# Designing a minibinder against the Type IV secretion protein Rhs

A single tryptophan stands out at this site on the Type IV secretion protein Rhs from Pseudomonadota, where it is joined by a proline-rich loop and a short run of histidine and arginine. The starting binder was an 82-residue miniprotein with three helices. All structures and changes in binding described here came from prediction, not experiment.

Target sequence, possibly one domain of the protein: MFAFERRSLTGGEKDLARVVFGREIDLEAVRIQQAPPAPFAAMVPHRRTIVFSMWRAARDFAETAPAERGWFVHELAHVWQARRGVVLAAAKLRALGREAYDYRWEPGKKLGDYNIEQQAEIARHLYLARVGAPDPAAPSRERLEDVWPIRLNV

Starting binder: MTLEELRKLYEKYGKDDKEMKKLMKEKGKEYVKVVKKSDDDNMEEFEAFLKEYAKKMVKIFKKLAKEHGEEDIANGDFDQFL

Folding the sequences together gives this model.
């Protein structure tokens, strides 16, 4: 990408998103915006645009290592949350007041019992588990599948 | 000039540069305000903010390149990043 470029998702990035989100995101409407250095690595300011700090956006996340693909899924989770009516600016302000990427899986806990950053981490962990590159620090795939609400097509 | 050349200039001279750090701090405060004024169907103000920020950053990169004897970079085409 050129610095400060805005683009649509690649075909590979859409396939990557479908691994976790199925048809729950309007993938054709999603935009990647590279920006000058920011106080964040990436953010979804509203609903459909993922803004990356300078040099943090890949040309195609589908061609990156699993860790970077997982990070992209984390940001797509924010797009998905916004589509479901979450006001990301307000929710992120609450999460930033707490050190809240870490989460503990617990029996009976639903996805909505986790904060928006924990939910995005659950999505990242599930992506990695589904593609055969699980994060050693994450819950088992079985536990992630139990908490994740999106059923892939039959 | 390539994005990799710009990255090297930033890592070598820019990230600890006083003027660059001041610009980044000021623009960091403005990100939240500009995001609140925009949405995905009306991104004009946000895009203008990014372009203005990029122009100021490019000005600092040109100055740093000249100060450190990187004349080929200093005279390069920065407009491709705007």
């Amino acid at each position: 990408m050129f610095a400060f470029e805005r683009r649509s998702l690649t075909g590979g990035e859409k396939d990557l998103a479908r691994v976790v989100f199925g048809r729950e995101i309007d993938l054709e409407a999603v935009r990647i915006q590279q920006a000058p250095p920011a106080p964040f690595a990436a953010m979804v300011p509203h609903r459909r645009t993922i803004v990356f700090s300078m040099w943090r956006a890949a040309r195609d996340f589908a061609e990156t290592a699993p860790a970077e693909r997982g990070w992209f899924v984390h940001e797509l989770a924010h797009v998905w949350q916004a589509r479901r009516g979450v006001v990301l600016a307000a929710a992120k302000l609450r999460a930033l007041g707490r050190e809240a990427y870490d989460y503990r899986w617990e029996p009976g806990k639903k996805l909505g019992d986790y904060n928006i950053e924990q939910q995005a981490e659950i999505a990242r962990h599930l992506y990695l588990a589904r593609v055969g590159a699980p994060d050693p620090a994450a819950p088992s795939r079985e536990r992630l599948e139990d908490v994740w609400p999106i059923r892939l097509n039959v | 000039m390539t994005l990799e050349e710009l990255r090297k200039l930033y890592e070598k001279y820019g990230k600890d540069d006083k003027e660059m750090k001041k610009l980044m701090k000021e623009k960091g405060k403005e990100y939240v305000k500009v995001v609140k004024k925009s949405d995905d169907d009306n991104m004009e103000e946000f895009e203008a903010f990014l372009k203005e920020y990029a122009k100021k950053m490019v000005k600092i990169f040109k100055k740093l390149a000249k100060e450190h004897g990187e004349e080929d970079i200093a005279n390069g085409d920065f407009d491709q990043f705007l």

Each variant was made from the best design so far, the incumbent, and compared with it. Edits always refer to the binder.

## 1. D39→V, M43→L and L50→F

In the starting binder, loop residue D39 grazed the target's H46. On helix 3, M43 brushed the target's R6 and T49, and L50 packed against its Q33. With all three replaced, the variant was expected to be a much weaker binder. It could not be placed reliably on the target, so no contacts explained the loss, and the start remained the incumbent.

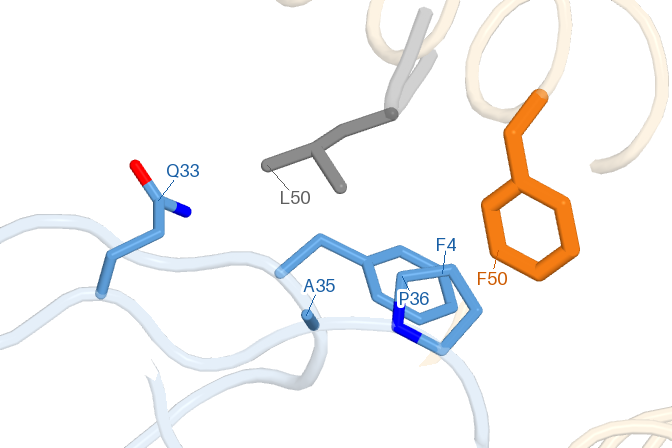
L50→F with the variant laid onto the earlier pose, near target F4, Q33, A35 and P36 (old side chain gray, new orange, target residues blue). Here and below, any dashes link polar atoms that lie close in one sampled model; only those that persist from model to model count as bonds in the text.

## 2. F81→W

F81, near the binder's C-terminus, rested on the target's A3. The edit was expected to leave affinity about the same and was not kept. The tryptophan lay against target F2 instead, perhaps trading one small nonpolar contact for another.

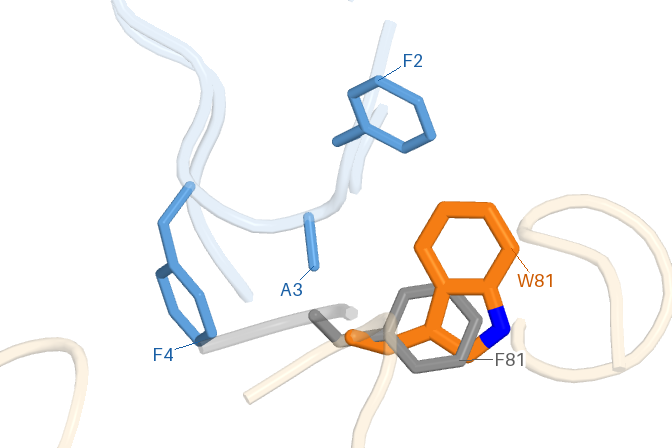
F81→W beside target F2, A3 and F4.

## 3. Y10→F, V35→P and S38→T

Y10 on helix 1 had no lasting contact with the target. V35 on helix 2 packed on target P45, and both it and loop residue S38 hydrogen-bonded to target H46. Together, the edits were expected to enhance affinity, and this variant became the incumbent.

F10 now packed on target W55, while P35 and T38 kept their predecessors' contacts. Elsewhere, the binder's L3 left target A3 and its M24 left target P37. Removing the tyrosine hydroxyl may have helped the ring settle against the tryptophan, though the edits were not tested separately.

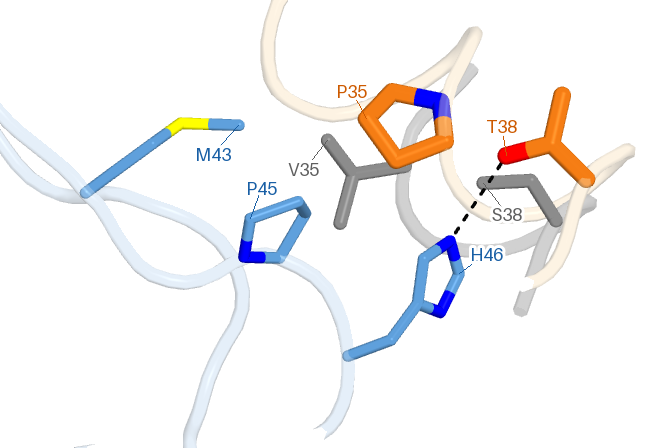
V35→P and S38→T beside target M43, P45 and H46.

## 4. K27→F and A54→Y

K27 on helix 2 made no steady contact, and A54 on helix 3 touched the target's F4. The doubly aromatic variant was expected to be a stronger binder, and both edits were carried forward.

The binder shifted on the target. F27 packed on target F40 and M43, and Y54 on target P36 and P37. The binder's L3 and L6 also reached target P37, and L3 gained a backbone hydrogen bond to target W55. Aromatic faces stack well on proline rings and other nonpolar groups, which plausibly helped, but the gain belonged to the pair and its new pose.

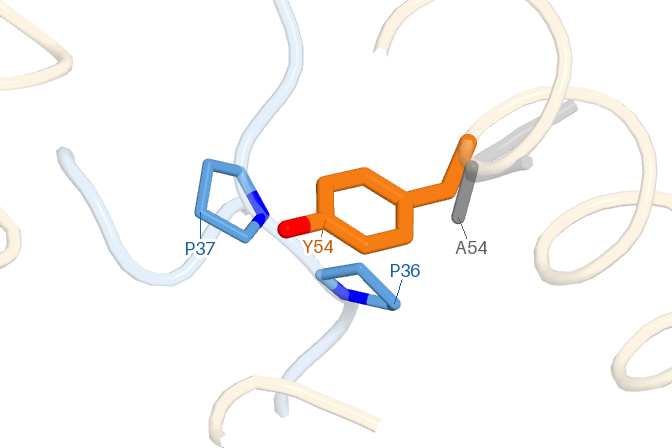
A54→Y beside target P36 and P37, with the old binder laid onto the new pose.

## 5. P35→V

In the shifted pose, the binder's P35 no longer held a steady contact. Restoring valine was expected to enhance affinity, making this variant the incumbent.

V35 packed on target P45 and formed a backbone hydrogen bond to target H46. Nearby, the binder's Y31 gained contact with P45 and its T38 a hydrogen bond to H46. Proline had made the same contacts as valine in the earlier pose, so its constrained backbone may have fitted poorly only after the shift.

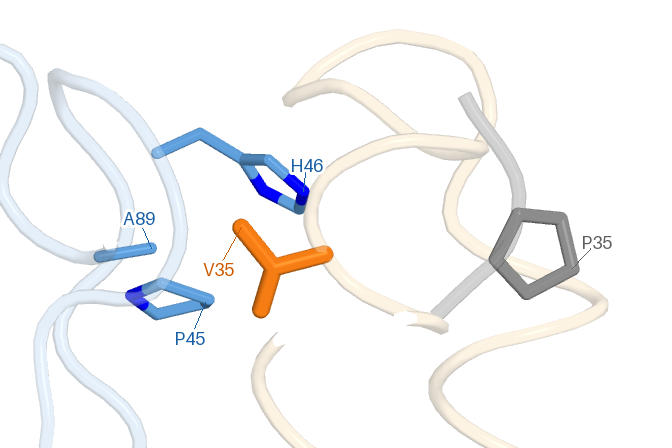
P35→V near target P45, H46 and A89, with the old binder laid onto the new pose.

## 6. D39→S and Y54→H

The binder's D39 only skimmed target H46, while Y54 lay on target P36 and P37. Changing both was expected to reduce affinity, so the incumbent stood.

S39 gained a backbone hydrogen bond to H46 and H54 still met both prolines, but the binder's D40 lost its backbone bond to target R6. A smaller, more polar ring may have covered the prolines less well, although the serine could also have been responsible.

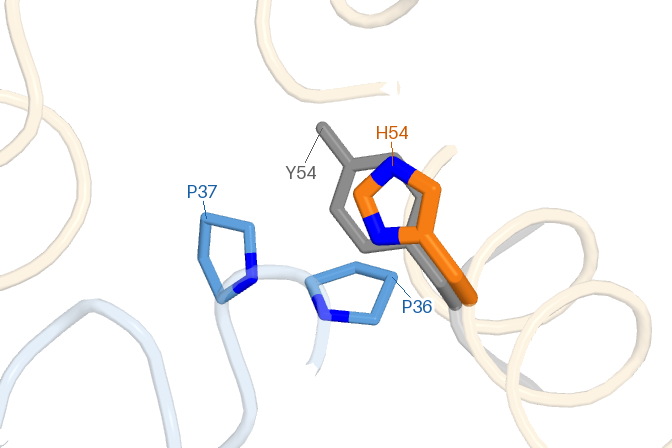
Y54→H beside target P36 and P37.

## 7. V35→T

The binder's V35 sat against target P45, with a backbone hydrogen bond to H46. No real change in affinity was expected from threonine, and valine stayed. T35 reproduced both contacts, probably because it has nearly the same branched shape.

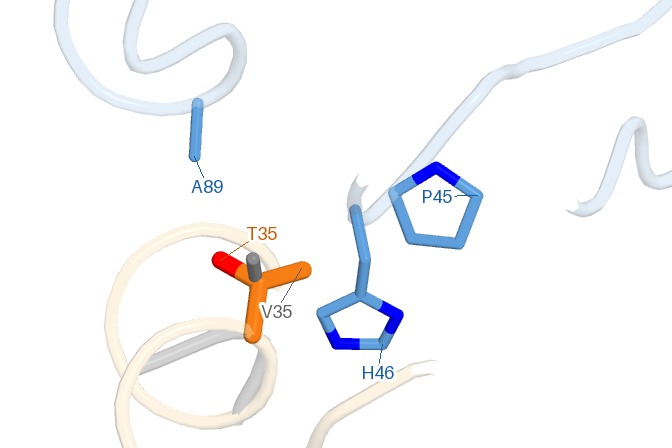
V35→T near target P45, H46 and A89.

## 8. F27→W and E47→F

F27 packed on target F40 and M43, while E47 on helix 3 touched target F4 and hydrogen-bonded to Q33. This variant was expected to bind about as well as the incumbent and was set aside.

W27 kept both partners and reached target K92. F47 packed on F4 and Q33 but could not form the hydrogen bond, so added packing may have offset a lost polar interaction.

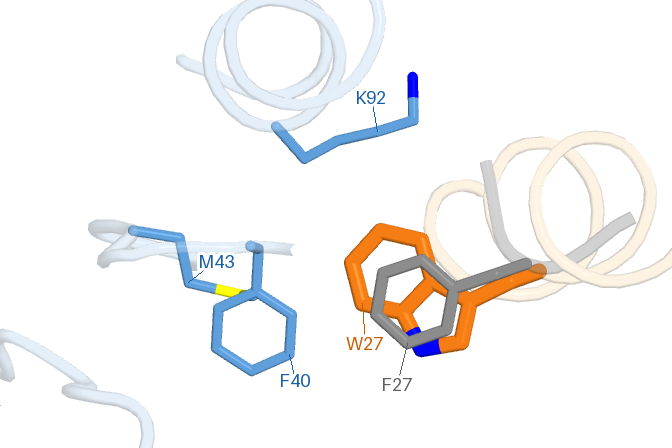
F27→W beside target F40, M43 and K92.

## 9. M24→Y

M24 on helix 2 touched the target's P39. With tyrosine there, the expected affinity was essentially unchanged, and methionine was retained. Y24 met the same proline, suggesting that either side chain covered it adequately. New contacts from the binder's Y31 to target A89 and its Y53 to target P39 brought no evident benefit.

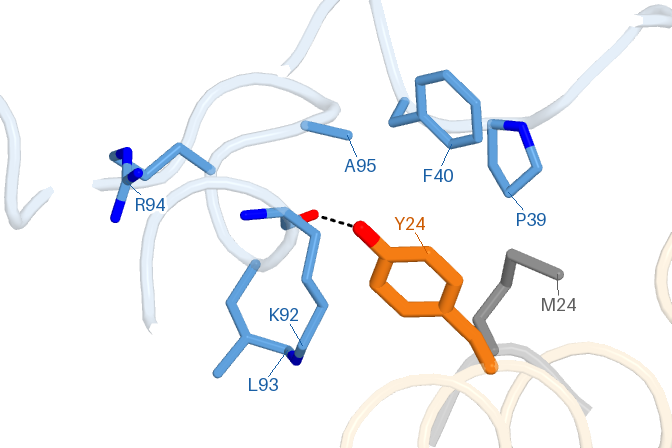
M24→Y near target P39, F40, K92, L93, R94 and A95.

## 10. F10→P and L82→F

The binder's F10 lay against target P39 and W55, and its terminal L82 against target P36. The result was expected to be a weaker binder, and neither edit was kept.

P10 touched W55 but not P39. F82 spread over target A3, F4 and P36, and the binder's F81 formed a backbone hydrogen bond with A3. Losing an aromatic ring and putting proline within helix 1 may have outweighed these gains at the tail.

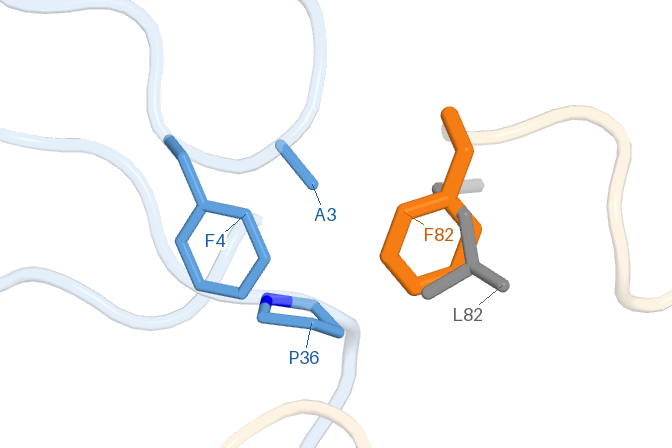
L82→F beside target A3, F4 and P36.

## 11. F46→M and L50→F

On helix 3, F46 packed on target P45 and L50 on target F4 and F40. The pair was expected to make little difference to affinity and was not adopted.

M46 kept the proline contact, and F50 added target A35 and V51. However, the binder lost its backbone hydrogen bonds from V35 to target H46 and from D40 to target R6, possibly cancelling the extra packing. Phenylalanine at 50, also present in the first variant, was thus tolerable in this setting.

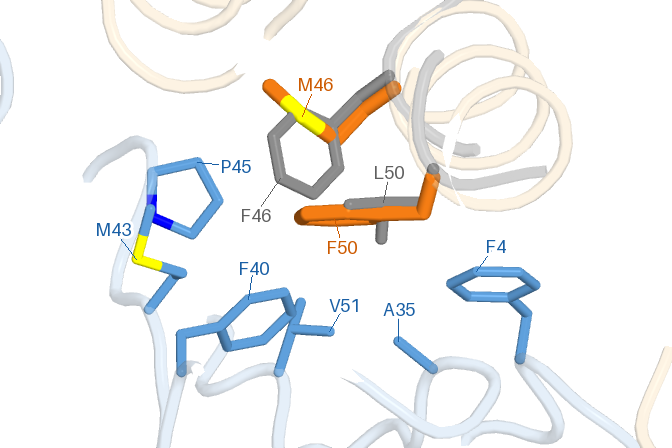
L50→F and F46→M among target F4, A35, F40, M43, P45 and V51.

## 12. F10→W, Y31→F and L50→W

The binder's F10 contacted target P39 and W55, Y31 on helix 2 contacted target M43 and P45, and L50 contacted target F4 and F40. These edits were expected to reduce affinity, leaving the incumbent in place.

W10 kept the same partners, and F31 added target A89 and L93. W50 left F40 but spread across target F4, A35, P36, A38, M43 and V51, and hydrogen-bonded to the P36 backbone. Meanwhile the binder's F27, M57 and L82 lost contact with target M43, P39 and P36, respectively. The extra bulk may have displaced useful packing, though no single edit could be blamed.

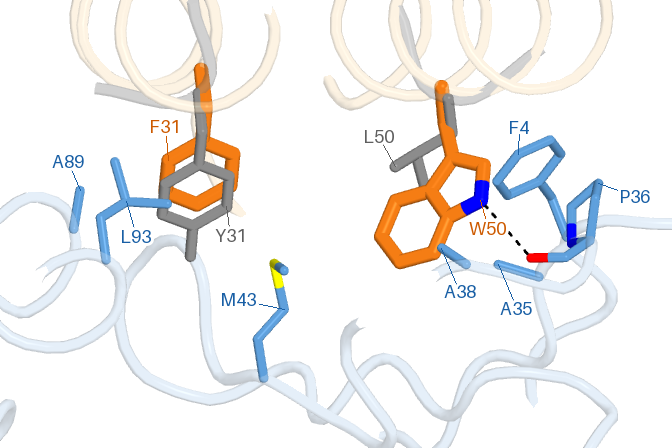
L50→W and Y31→F among target F4, A35, P36, A38, M43, A89 and L93.

## 13. D40→G

D40, in the binder's loop after helix 2, hydrogen-bonded to the backbone of target R47, R48 and T49 and to the T49 side chain. It also packed and formed a salt bridge with R48, and made a backbone bond to target R6. This one edit was expected to reduce affinity sharply and was discarded.

G40 merely brushed target H46 and R48, and the binder's V35 and T38 lost their backbone bonds to H46. A carboxylate can accept hydrogen bonds from successive backbone amides while pairing with arginine, so the aspartate probably anchored the whole loop.

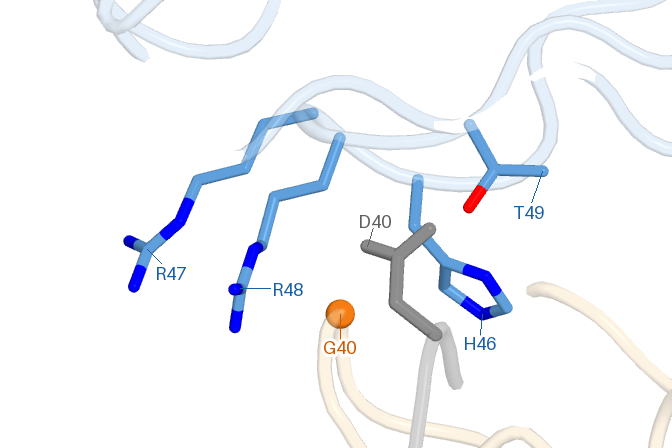
D40→G beside target H46, R47, R48 and T49.

## 14. L3→E and D40→K

L3 on helix 1 packed on target P37, M54 and W55, with a backbone bond to W55, while D40 held the target's R47–T49 stretch. A far weaker binder was expected from this pair, and the incumbent was unchanged.

The pose moved. E3 still touched M54 and W55 but lost P37 and the backbone bond. K40 lost the aspartate's network and placed its positive charge close to target R47. Given the glycine result, losing D40 could have been enough, with repulsion and a charge on a nonpolar patch as possible further costs.

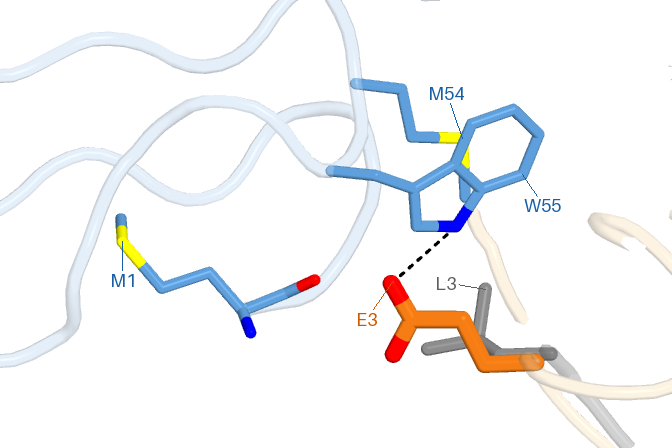
L3→E near target M1, M54 and W55, with the old binder laid onto the new pose.

## 15. L50→I

The binder's L50 rested on target F4 and F40. Isoleucine was expected to give much the same affinity, so leucine remained. I50 kept only the F4 contact, which suggested that this position did not depend on touching F40.

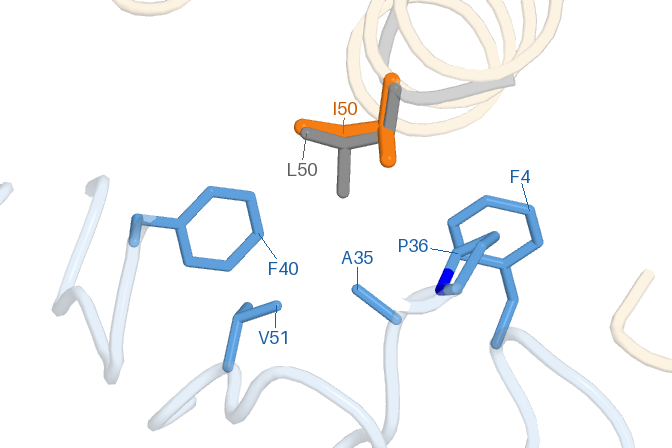
L50→I near target F4, A35, P36, F40 and V51.

## 16. L3→W, V32→L and V35→L

The binder's L3 lay on target P37, M54 and W55. On helix 2, V32 touched target L93, and V35 engaged target P45 and H46. Enlarging all three was expected to reduce affinity greatly, and the variant was dropped.

W3 lost P37 and the backbone bond to W55, L32 only grazed target A89, and L35 kept P45 without the bond to H46. The binder's F10, F27 and Y31 each lost packing too. The larger side chains may have disturbed the fit across both helices, but their separate effects were unknown.

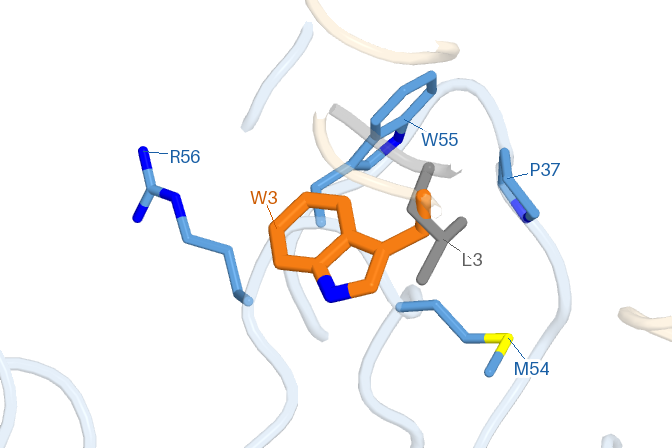
L3→W near target P37, M54, W55 and R56.

## The final design

Variant 5 was the best overall and was expected to be a much stronger binder than the start, with a confidently modelled interface. It carried Y10→F, K27→F, S38→T and A54→Y, with position 35 back to valine.

Final binder: MTLEELRKLFEKYGKDDKEMKKLMKEFGKEYVKVVKKTDDDNMEEFEAFLKEYYKKMVKIFKKLAKEHGEEDIANGDFDQFL

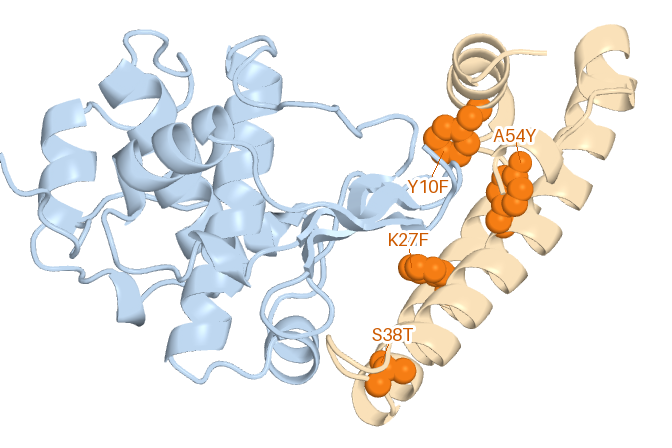
The final complex, with the target pale blue, the binder pale orange and side chains that differ from the start as orange spheres.

## What this target wants from a binder

The predictions most clearly favored aspartate at binder position 40, facing the target's R47–T49 backbone and R48 side chain. Beside it, they favored a small branched residue at 35, valine or threonine, against target P45 and H46, with T38 also bonding to H46.

The rest of the modelled interface was largely nonpolar. The binder's L3, L6 and F10 covered target W55 and nearby prolines, F27 met target F40 and M43, and Y54 lay on target P36 and P37. The aromatic residues at 10, 27 and 54 arrived in combinations, so their individual value was less certain. Binder positions 24, 50 and 81 accepted similar hydrophobic residues without a predicted gain.

The predictions argued against removing or reversing the charge at 40, and against proline at 35 in the final pose. More tentatively, they disfavored proline at 10, histidine at 54, glutamate at 3, and enlarging several interface residues at once. Extra contacts alone did not reliably improve predicted affinity.